Interviewer: The target is a putative phage-related protein from bacteria.

Its sequence: MKLITFHPKALAFIRDQSPTLKREIGEALRDLQKGISIGLPLSRPMPSVAAGAFELRVRSATTTARVFYFIKLADTILVFHGFQKKTQKTPAHKLALGQRRLQEMVDGIG

The starting minibinder: MLTKRELFEKVFNEMYDLVKAALGSGKAEQSFMVKFILAAADPDNREVYEFAAREARRRFREQQ

Folding the sequences together gives this model.
Amino acid sequence: MKLITFHPKALAFIRDQSPTLKREIGEALRDLQKGISIGLPLSRPMPSVAAGAFELRVRSATTTARVFYFIKLADTILVFHGFQKKTQKTPAHKLALGQRRLQEMVDGIG
Amino acid sequence: MLTKRELFEKVFNEMYDLVKAALGSGKAEQSFMVKFILAAADPDNREVYEFAAREARRRFREQQ
Repeated sequence: MKLITFHPKALAFIRDQSPTLKREIGEALRDLQKGISIGLPLSRPMPSVAAGAFELRVRSATTTARVFYFIKLADTILVFHGFQKKTQKTPAHKLALGQRRLQEMVDGIG
Repeated sequence: MLTKRELFEKVFNEMYDLVKAALGSGKAEQSFMVKFILAAADPDNREVYEFAAREARRRFREQQ
């Protein structure tokens, strides 16, 4: 079993999602805790954020939630960012916020 | 579709393994949030998730 730690803003985002999205996110995170690899199309690498960073892309009928996680060496997963993807959003702003939140978790300021 | 008994056993075993993995680290509470996210997504079975998690922690403490 791998351990998971949440950035407070990422956890708040997940808690605000619909029951369908909560279930899909929770099942993916449970699989990560078990050491199950998650590949395309559900998860993709996010090297622009950090080596070892990934994005879950979880869909409902009307929206897509994006959840960033980082696989720390050995046993730890950091869930550090989440947002709903709307059409035509600028990825750079979402990436920058994700980078900041990952740094906050690494620094212990959260 | 899991029965409530099958769901209890699954959640209990997963939580026990999480408590064991988190021994001395202080990360157990955060790791438990995954089960609470799943419980919030499945209100008909919420009590099963909560009971299994509580019993797994109790069993682990008794074996220390």

Designer: The structures are modelled, so every effect on binding is a prediction rather than a measurement.

Interviewer: The first mutant is p.Gln30Val. The binder's Gln30 rests against target Thr5 and hydrogen-bonds to the backbone of target Phe6. Does predicted binding go down?

Designer: Yes, it goes down sharply. The mutant has no reliable placement on the target. Valine's side chain cannot form that hydrogen bond, which probably helps position the binder's second helix.

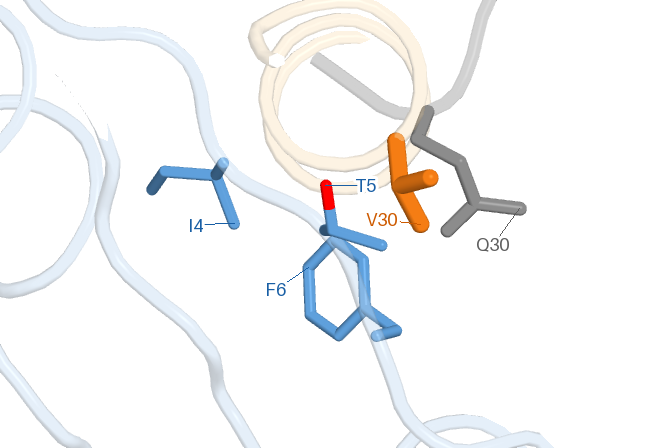
The p.Gln30Val mutant is overlaid on the starting pose beside target Ile4, Thr5 and Phe6, with the old side chain gray, the new one orange and target residues blue. Dashes in these pictures mark polar contacts in a single prediction; some don't hold up in repeat predictions, and the text doesn't count them.

Interviewer: In that helix, Leu38 lies against target Gly26, Glu27 and Arg30. Is binding gained or reduced with p.Leu38Thr?

Designer: Greatly reduced, the prediction says, and no convincing complex emerges. Target Gly26 has no side chain, leaving room that leucine can fill. Threonine is probably too short and polar to do the same.

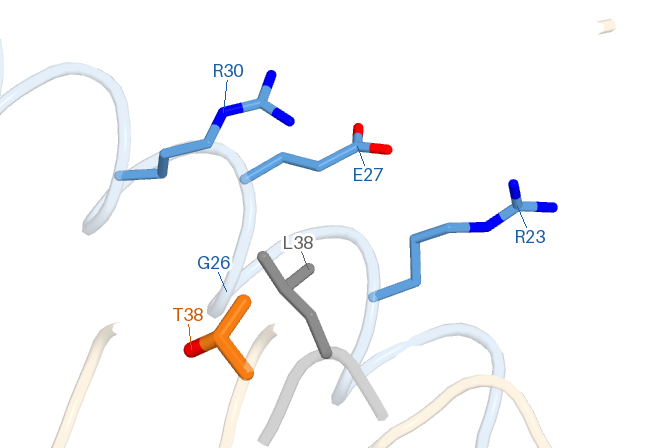
The p.Leu38Thr mutant is overlaid on the starting pose beside target Arg23, Gly26, Glu27 and Arg30.

Interviewer: Ala21, in the binder's first helix, only grazes target Met1 and Leu3. Does p.Ala21Gly make a weaker binder?

Designer: Yes, a much weaker one is predicted, with no dependable binding position. Such light contacts hardly explain that. Glycine's flexibility may destabilize the helix.

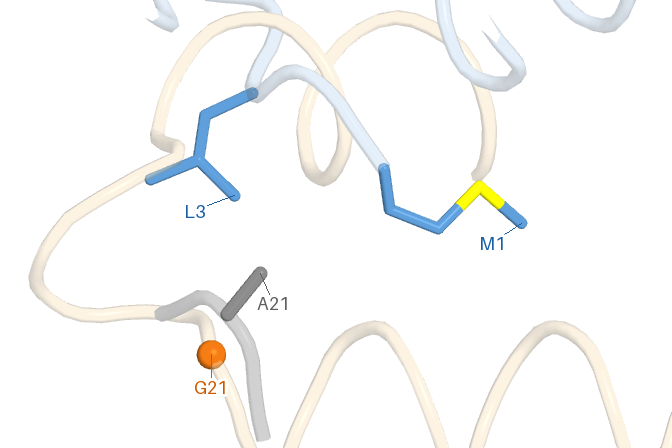
The p.Ala21Gly mutant is overlaid on the starting pose beside target Met1 and Leu3.

Interviewer: Ala41, in the binder's second helix, sits against target Lys22 and Arg23. After p.Ala41Val, does binding drop?

Designer: Yes, predicted binding drops a long way, so the starting design remains the incumbent, our best so far. The mutant's placement is uncertain. The helices may approach too closely here to admit a branched side chain.

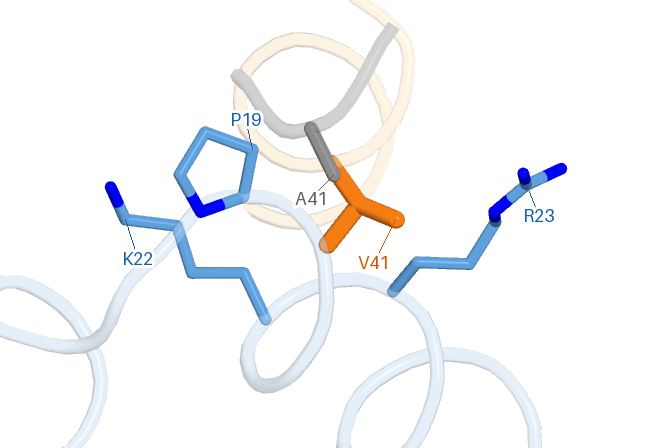
The p.Ala41Val mutant is overlaid on the starting pose beside target Pro19, Lys22 and Arg23.

Interviewer: Its neighbor Ala40 touches target Lys22. Do we gain or lose binding with p.Ala40Glu?

Designer: We gain, by prediction, and this becomes the incumbent. Glu40 keeps that contact and forms salt bridges with target Arg15 and Lys22, while binder Met33 also picks up Arg15. Pairing an acid with these positive side chains likely explains the benefit.

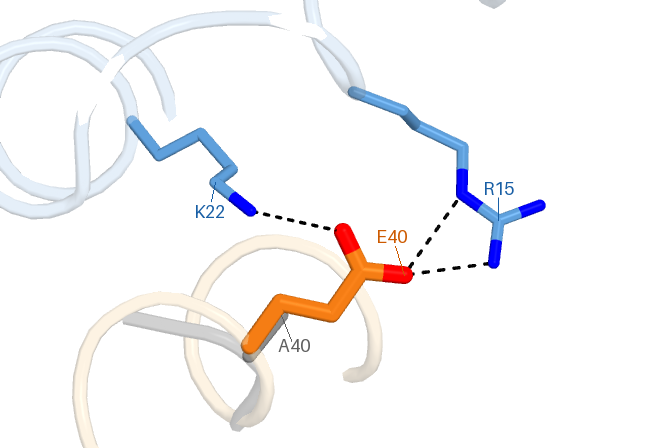
The p.Ala40Glu replacement is shown with target Arg15 and Lys22.

Interviewer: Lys10, in the binder's first helix, sits near target Arg30, which is also positive. Would you expect p.Lys10Glu to make binding weaker?

Designer: Not weaker; it is predicted to be stronger, in fact. Glu10 forms a salt bridge with target Arg30, apparently turning repulsion into attraction. The incumbent now carries both Glu10 and Glu40.

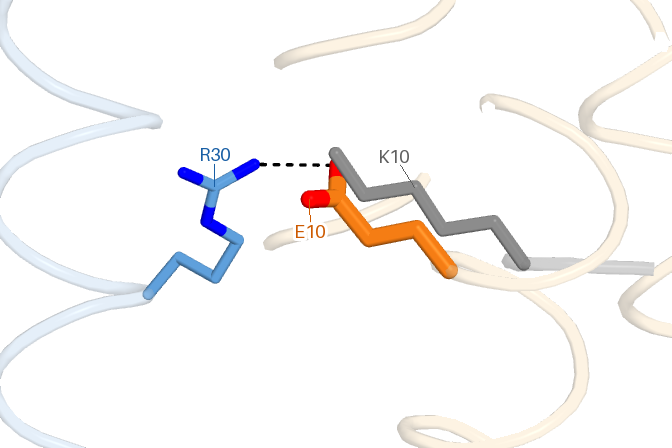
The p.Lys10Glu replacement is shown with target Arg30.

Interviewer: Then p.Glu10Trp replaces the glutamate that pairs with target Arg30. Does binding go down?

Designer: Yes, steeply in the model, which finds no trustworthy bound arrangement. Tryptophan cannot keep the salt bridge, and its large ring may be hard to accommodate. Glu10 stays.

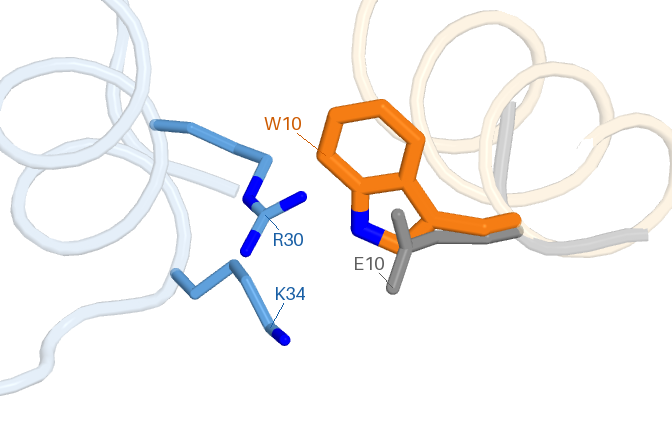
The p.Glu10Trp mutant is overlaid on the incumbent's pose beside target Arg30 and Lys34.

Interviewer: Back at binder Leu38, which covers target Gly26, Glu27 and Arg30, is binding gained or reduced with p.Leu38Phe?

Designer: Predicted binding is heavily reduced, and the new contacts cannot be read reliably. Phenylalanine is hydrophobic too, so shape seems to matter: a rigid ring may not settle where leucine does.

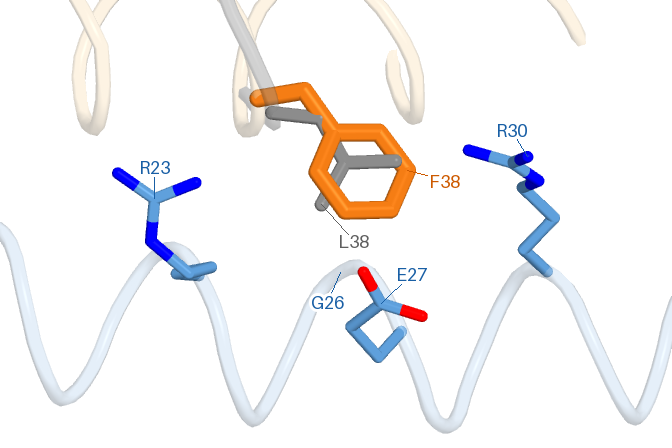
The p.Leu38Phe replacement is shown with target Arg23, Gly26, Glu27 and Arg30.

Interviewer: Glu14, in the binder's first helix, touches target Met1 and Arg30 and forms a salt bridge with target Lys34. Is p.Glu14Ile a weaker binder?

Designer: Yes, far weaker as computed. Ile14 touches target Met1 and Lys34, and binder Lys27 and Val34 gain contacts with target Leu3 and Phe6, respectively. But the salt bridge is gone, and extra packing apparently cannot replace a negative charge beside this basic patch.

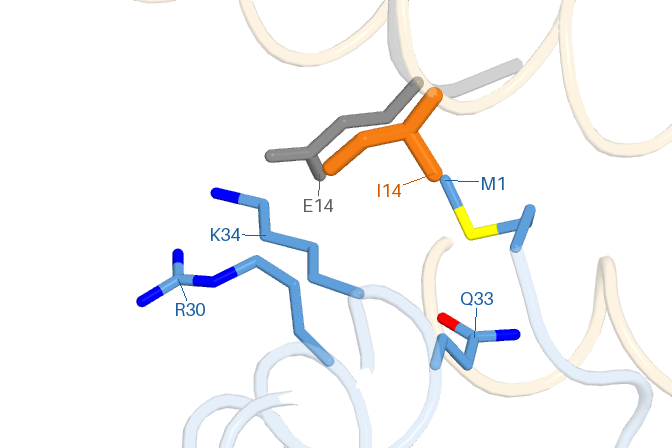
The p.Glu14Ile replacement is shown with target Met1, Arg30, Gln33 and Lys34.

Interviewer: With p.Ala21Ser, we return to the binder alanine that brushes target Met1 and Leu3. Does binding fall?

Designer: No, it stays about level in the prediction, and the incumbent keeps alanine. Ser21 hydrogen-bonds to the backbone of target Met1 without clear benefit. Given the glycine result, having a small side chain here may matter more than its polarity.

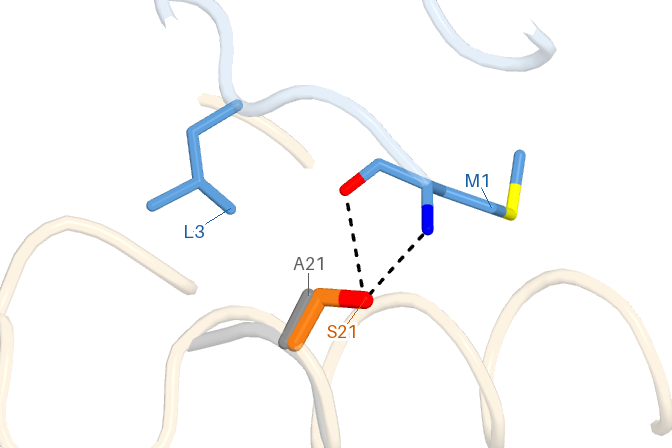
The p.Ala21Ser replacement is shown with target Met1 and Leu3.

Interviewer: Val34, in the binder's second helix, nestles against target Leu29, Arg30 and Gln33. Does p.Val34Arg raise or reduce binding?

Designer: It reduces predicted binding severely, leaving no well-defined complex. Arginine probably crowds a compact site while bringing positive charge close to target Arg30.

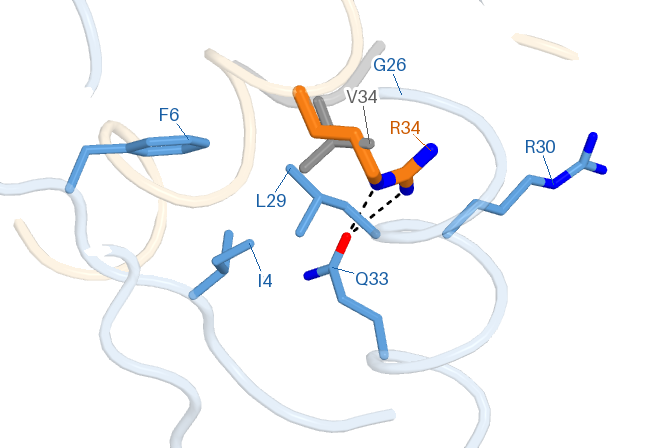
The p.Val34Arg replacement is shown with target Ile4, Phe6, Gly26, Leu29, Arg30 and Gln33.

Interviewer: And p.Val34Met puts an uncharged side chain where valine meets those same target residues. Does that make the binder weaker?

Designer: Yes, much weaker in the model, again without a credible placement. Charge alone therefore seems insufficient to explain this position. Both replacements are longer than valine, which suggests that space is limited.

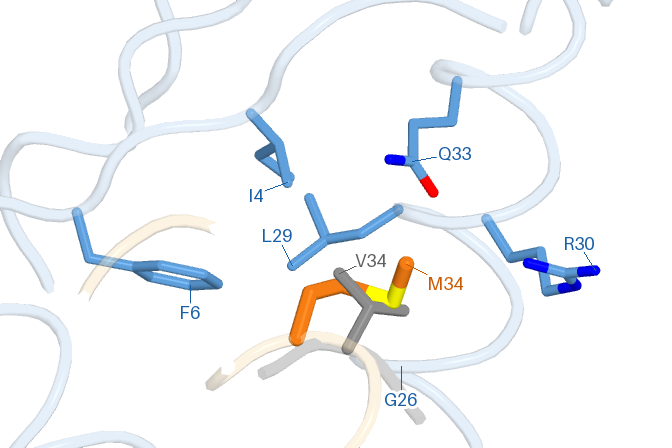
The p.Val34Met replacement is shown with target Ile4, Phe6, Gly26, Leu29, Arg30 and Gln33.

Interviewer: The incumbent still has Leu38 against target Gly26, Glu27 and Arg30. After p.Leu38Tyr, does binding go down?

Designer: Yes, a large fall is predicted, and where the mutant would sit is unclear. Tyrosine offers a hydroxyl for hydrogen bonding, but its ring probably fits as poorly as phenylalanine's.

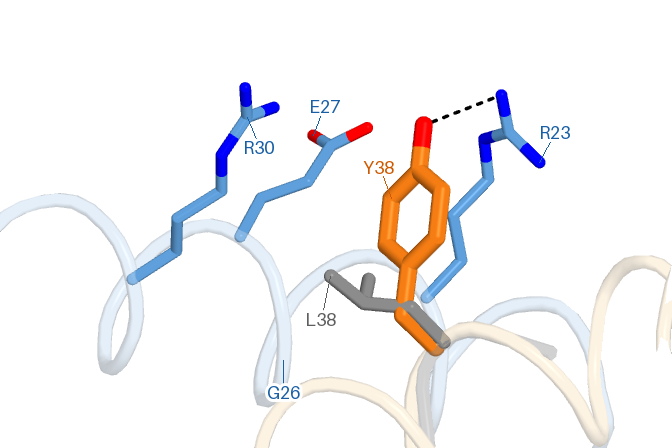
The p.Leu38Tyr replacement is shown with target Arg23, Gly26, Glu27 and Arg30.

Interviewer: What about serine over that same stretch of target helix? Is binding gained or reduced with p.Leu38Ser?

Designer: Reduced, by a wide predicted margin, with no settled binding position. Like threonine, serine is small and polar, and likely leaves bare the surface that leucine covers.

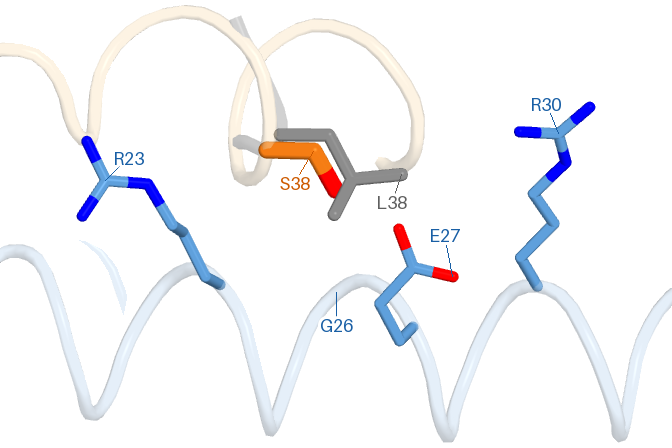
The p.Leu38Ser replacement is shown with target Arg23, Gly26, Glu27 and Arg30.

Interviewer: With p.Leu38Val, a shorter hydrophobic residue faces target Gly26, Glu27 and Arg30. Is that a weaker binder?

Designer: Yes, it is predicted to be weaker, though the loss is milder than with the other replacements here. Of those target residues, Val38 reaches only Gly26, while binder Val34 gains contact with target Phe6. Valine seems to offer suitable chemistry with too little reach, so Leu38 stays.

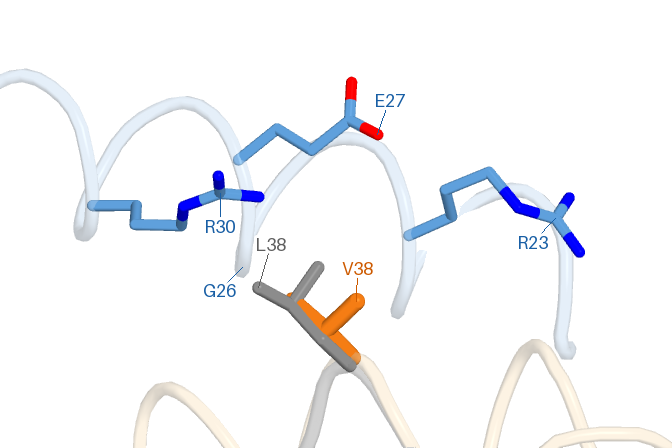
The p.Leu38Val replacement is shown with target Arg23, Gly26, Glu27 and Arg30.

Interviewer: In the incumbent, Ala41 touches target Pro19, Lys22 and Arg23. Does binding decline after p.Ala41Phe?

Designer: Yes, computed binding declines greatly, and no reliable complex is found. Together with the valine result at this position, that suggests there is little room for anything larger than alanine.

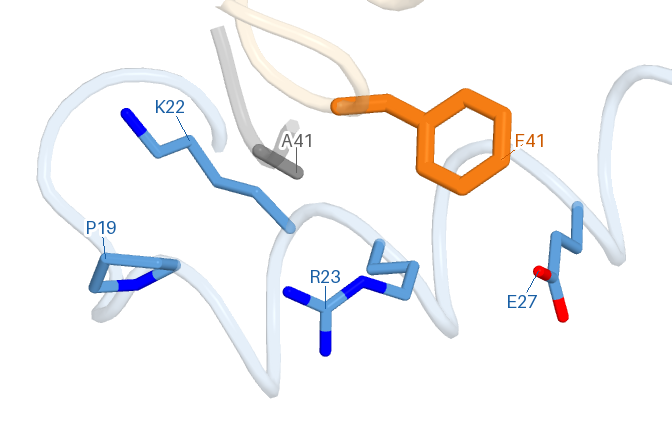
The p.Ala41Phe replacement is shown with target Pro19, Lys22, Arg23 and Glu27.

Interviewer: The binder's Leu23 lies in the loop between its helices and makes no lasting contact with the target. Is binding gained or reduced with p.Leu23Gly?

Designer: Gained, and the predicted gain is large, so Gly23 joins the incumbent. It makes no consistent target contact either. Elsewhere, binder Val34 picks up target Phe6 and binder Leu38 picks up target Arg23, while binder Glu14 loses its salt bridge to target Lys34. Those shifts do not clearly explain so large an effect. Glycine can adopt backbone angles that leucine disfavors, so it may ease the turn and let the helices seat better.

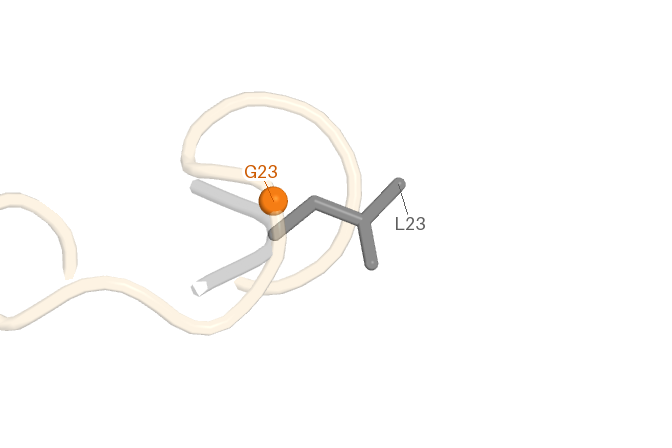
The p.Leu23Gly replacement is shown with no target residue near enough to draw.

Interviewer: Binder Glu14 now touches target Met1 and forms a salt bridge with target Arg30. Does p.Glu14Gln make binding weaker?

Designer: Yes, weaker by prediction, so Glu14 stays. Gln14 still touches target Met1, but its salt bridge disappears, as does the one between binder Glu10 and target Arg30. Glutamine is nearly glutamate's size, so this points, as isoleucine does, to the value of the charge.

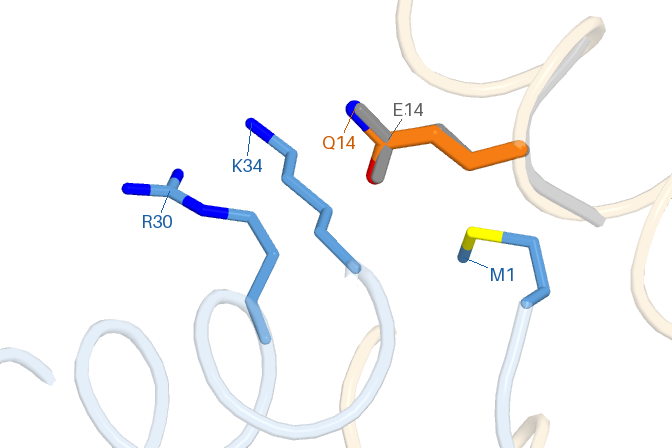
The p.Glu14Gln replacement is shown with target Met1, Arg30 and Lys34.

Interviewer: Which design ranks highest overall?

Designer: The one carrying p.Lys10Glu, p.Leu23Gly and p.Ala40Glu. It is predicted to bind far better than the starting design, and its interface is modelled with confidence.

Its sequence: MLTKRELFEEVFNEMYDLVKAAGGSGKAEQSFMVKFILAEADPDNREVYEFAAREARRRFREQQ

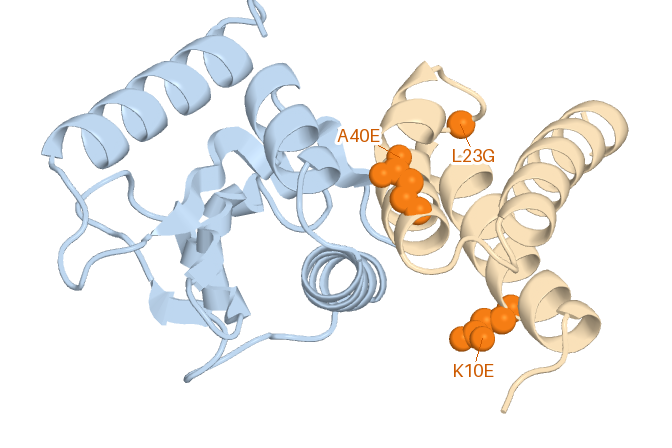
The whole final complex is shown with the target pale blue, the binder pale orange and the side chains that differ from the start as orange spheres.

Interviewer: So what does this target want from a binder?

Designer: The predictions favor a closely fitted hydrophobic face flanked by acidic residues. On the binder's second helix, that means compact valine at 34, leucine at 38 to cover target Gly26, and alanine at 41 where the helices approach closely. Binder Met33 and Ile37 add packing around target Phe6, though no mutant tests them.

Along the target's N-terminal strand, the predictions favor glutamine at binder position 30, hydrogen-bonded to the backbone of target Phe6. Binder Ser31, also untested, hydrogen-bonds to target Ile4 and Gln33.

For charge, they favor glutamates at binder positions 10 and 14 facing target Arg30, and at 40 facing target Arg15 and Lys22. Within the binder, they favor glycine in the loop at 23, but alanine or serine in the helix at 21.

They argue against longer side chains at binder positions 34 and 41, rings or shorter residues at 38, valine at 30, glycine at 21, and giving up the negative charges that face the target's basic residues.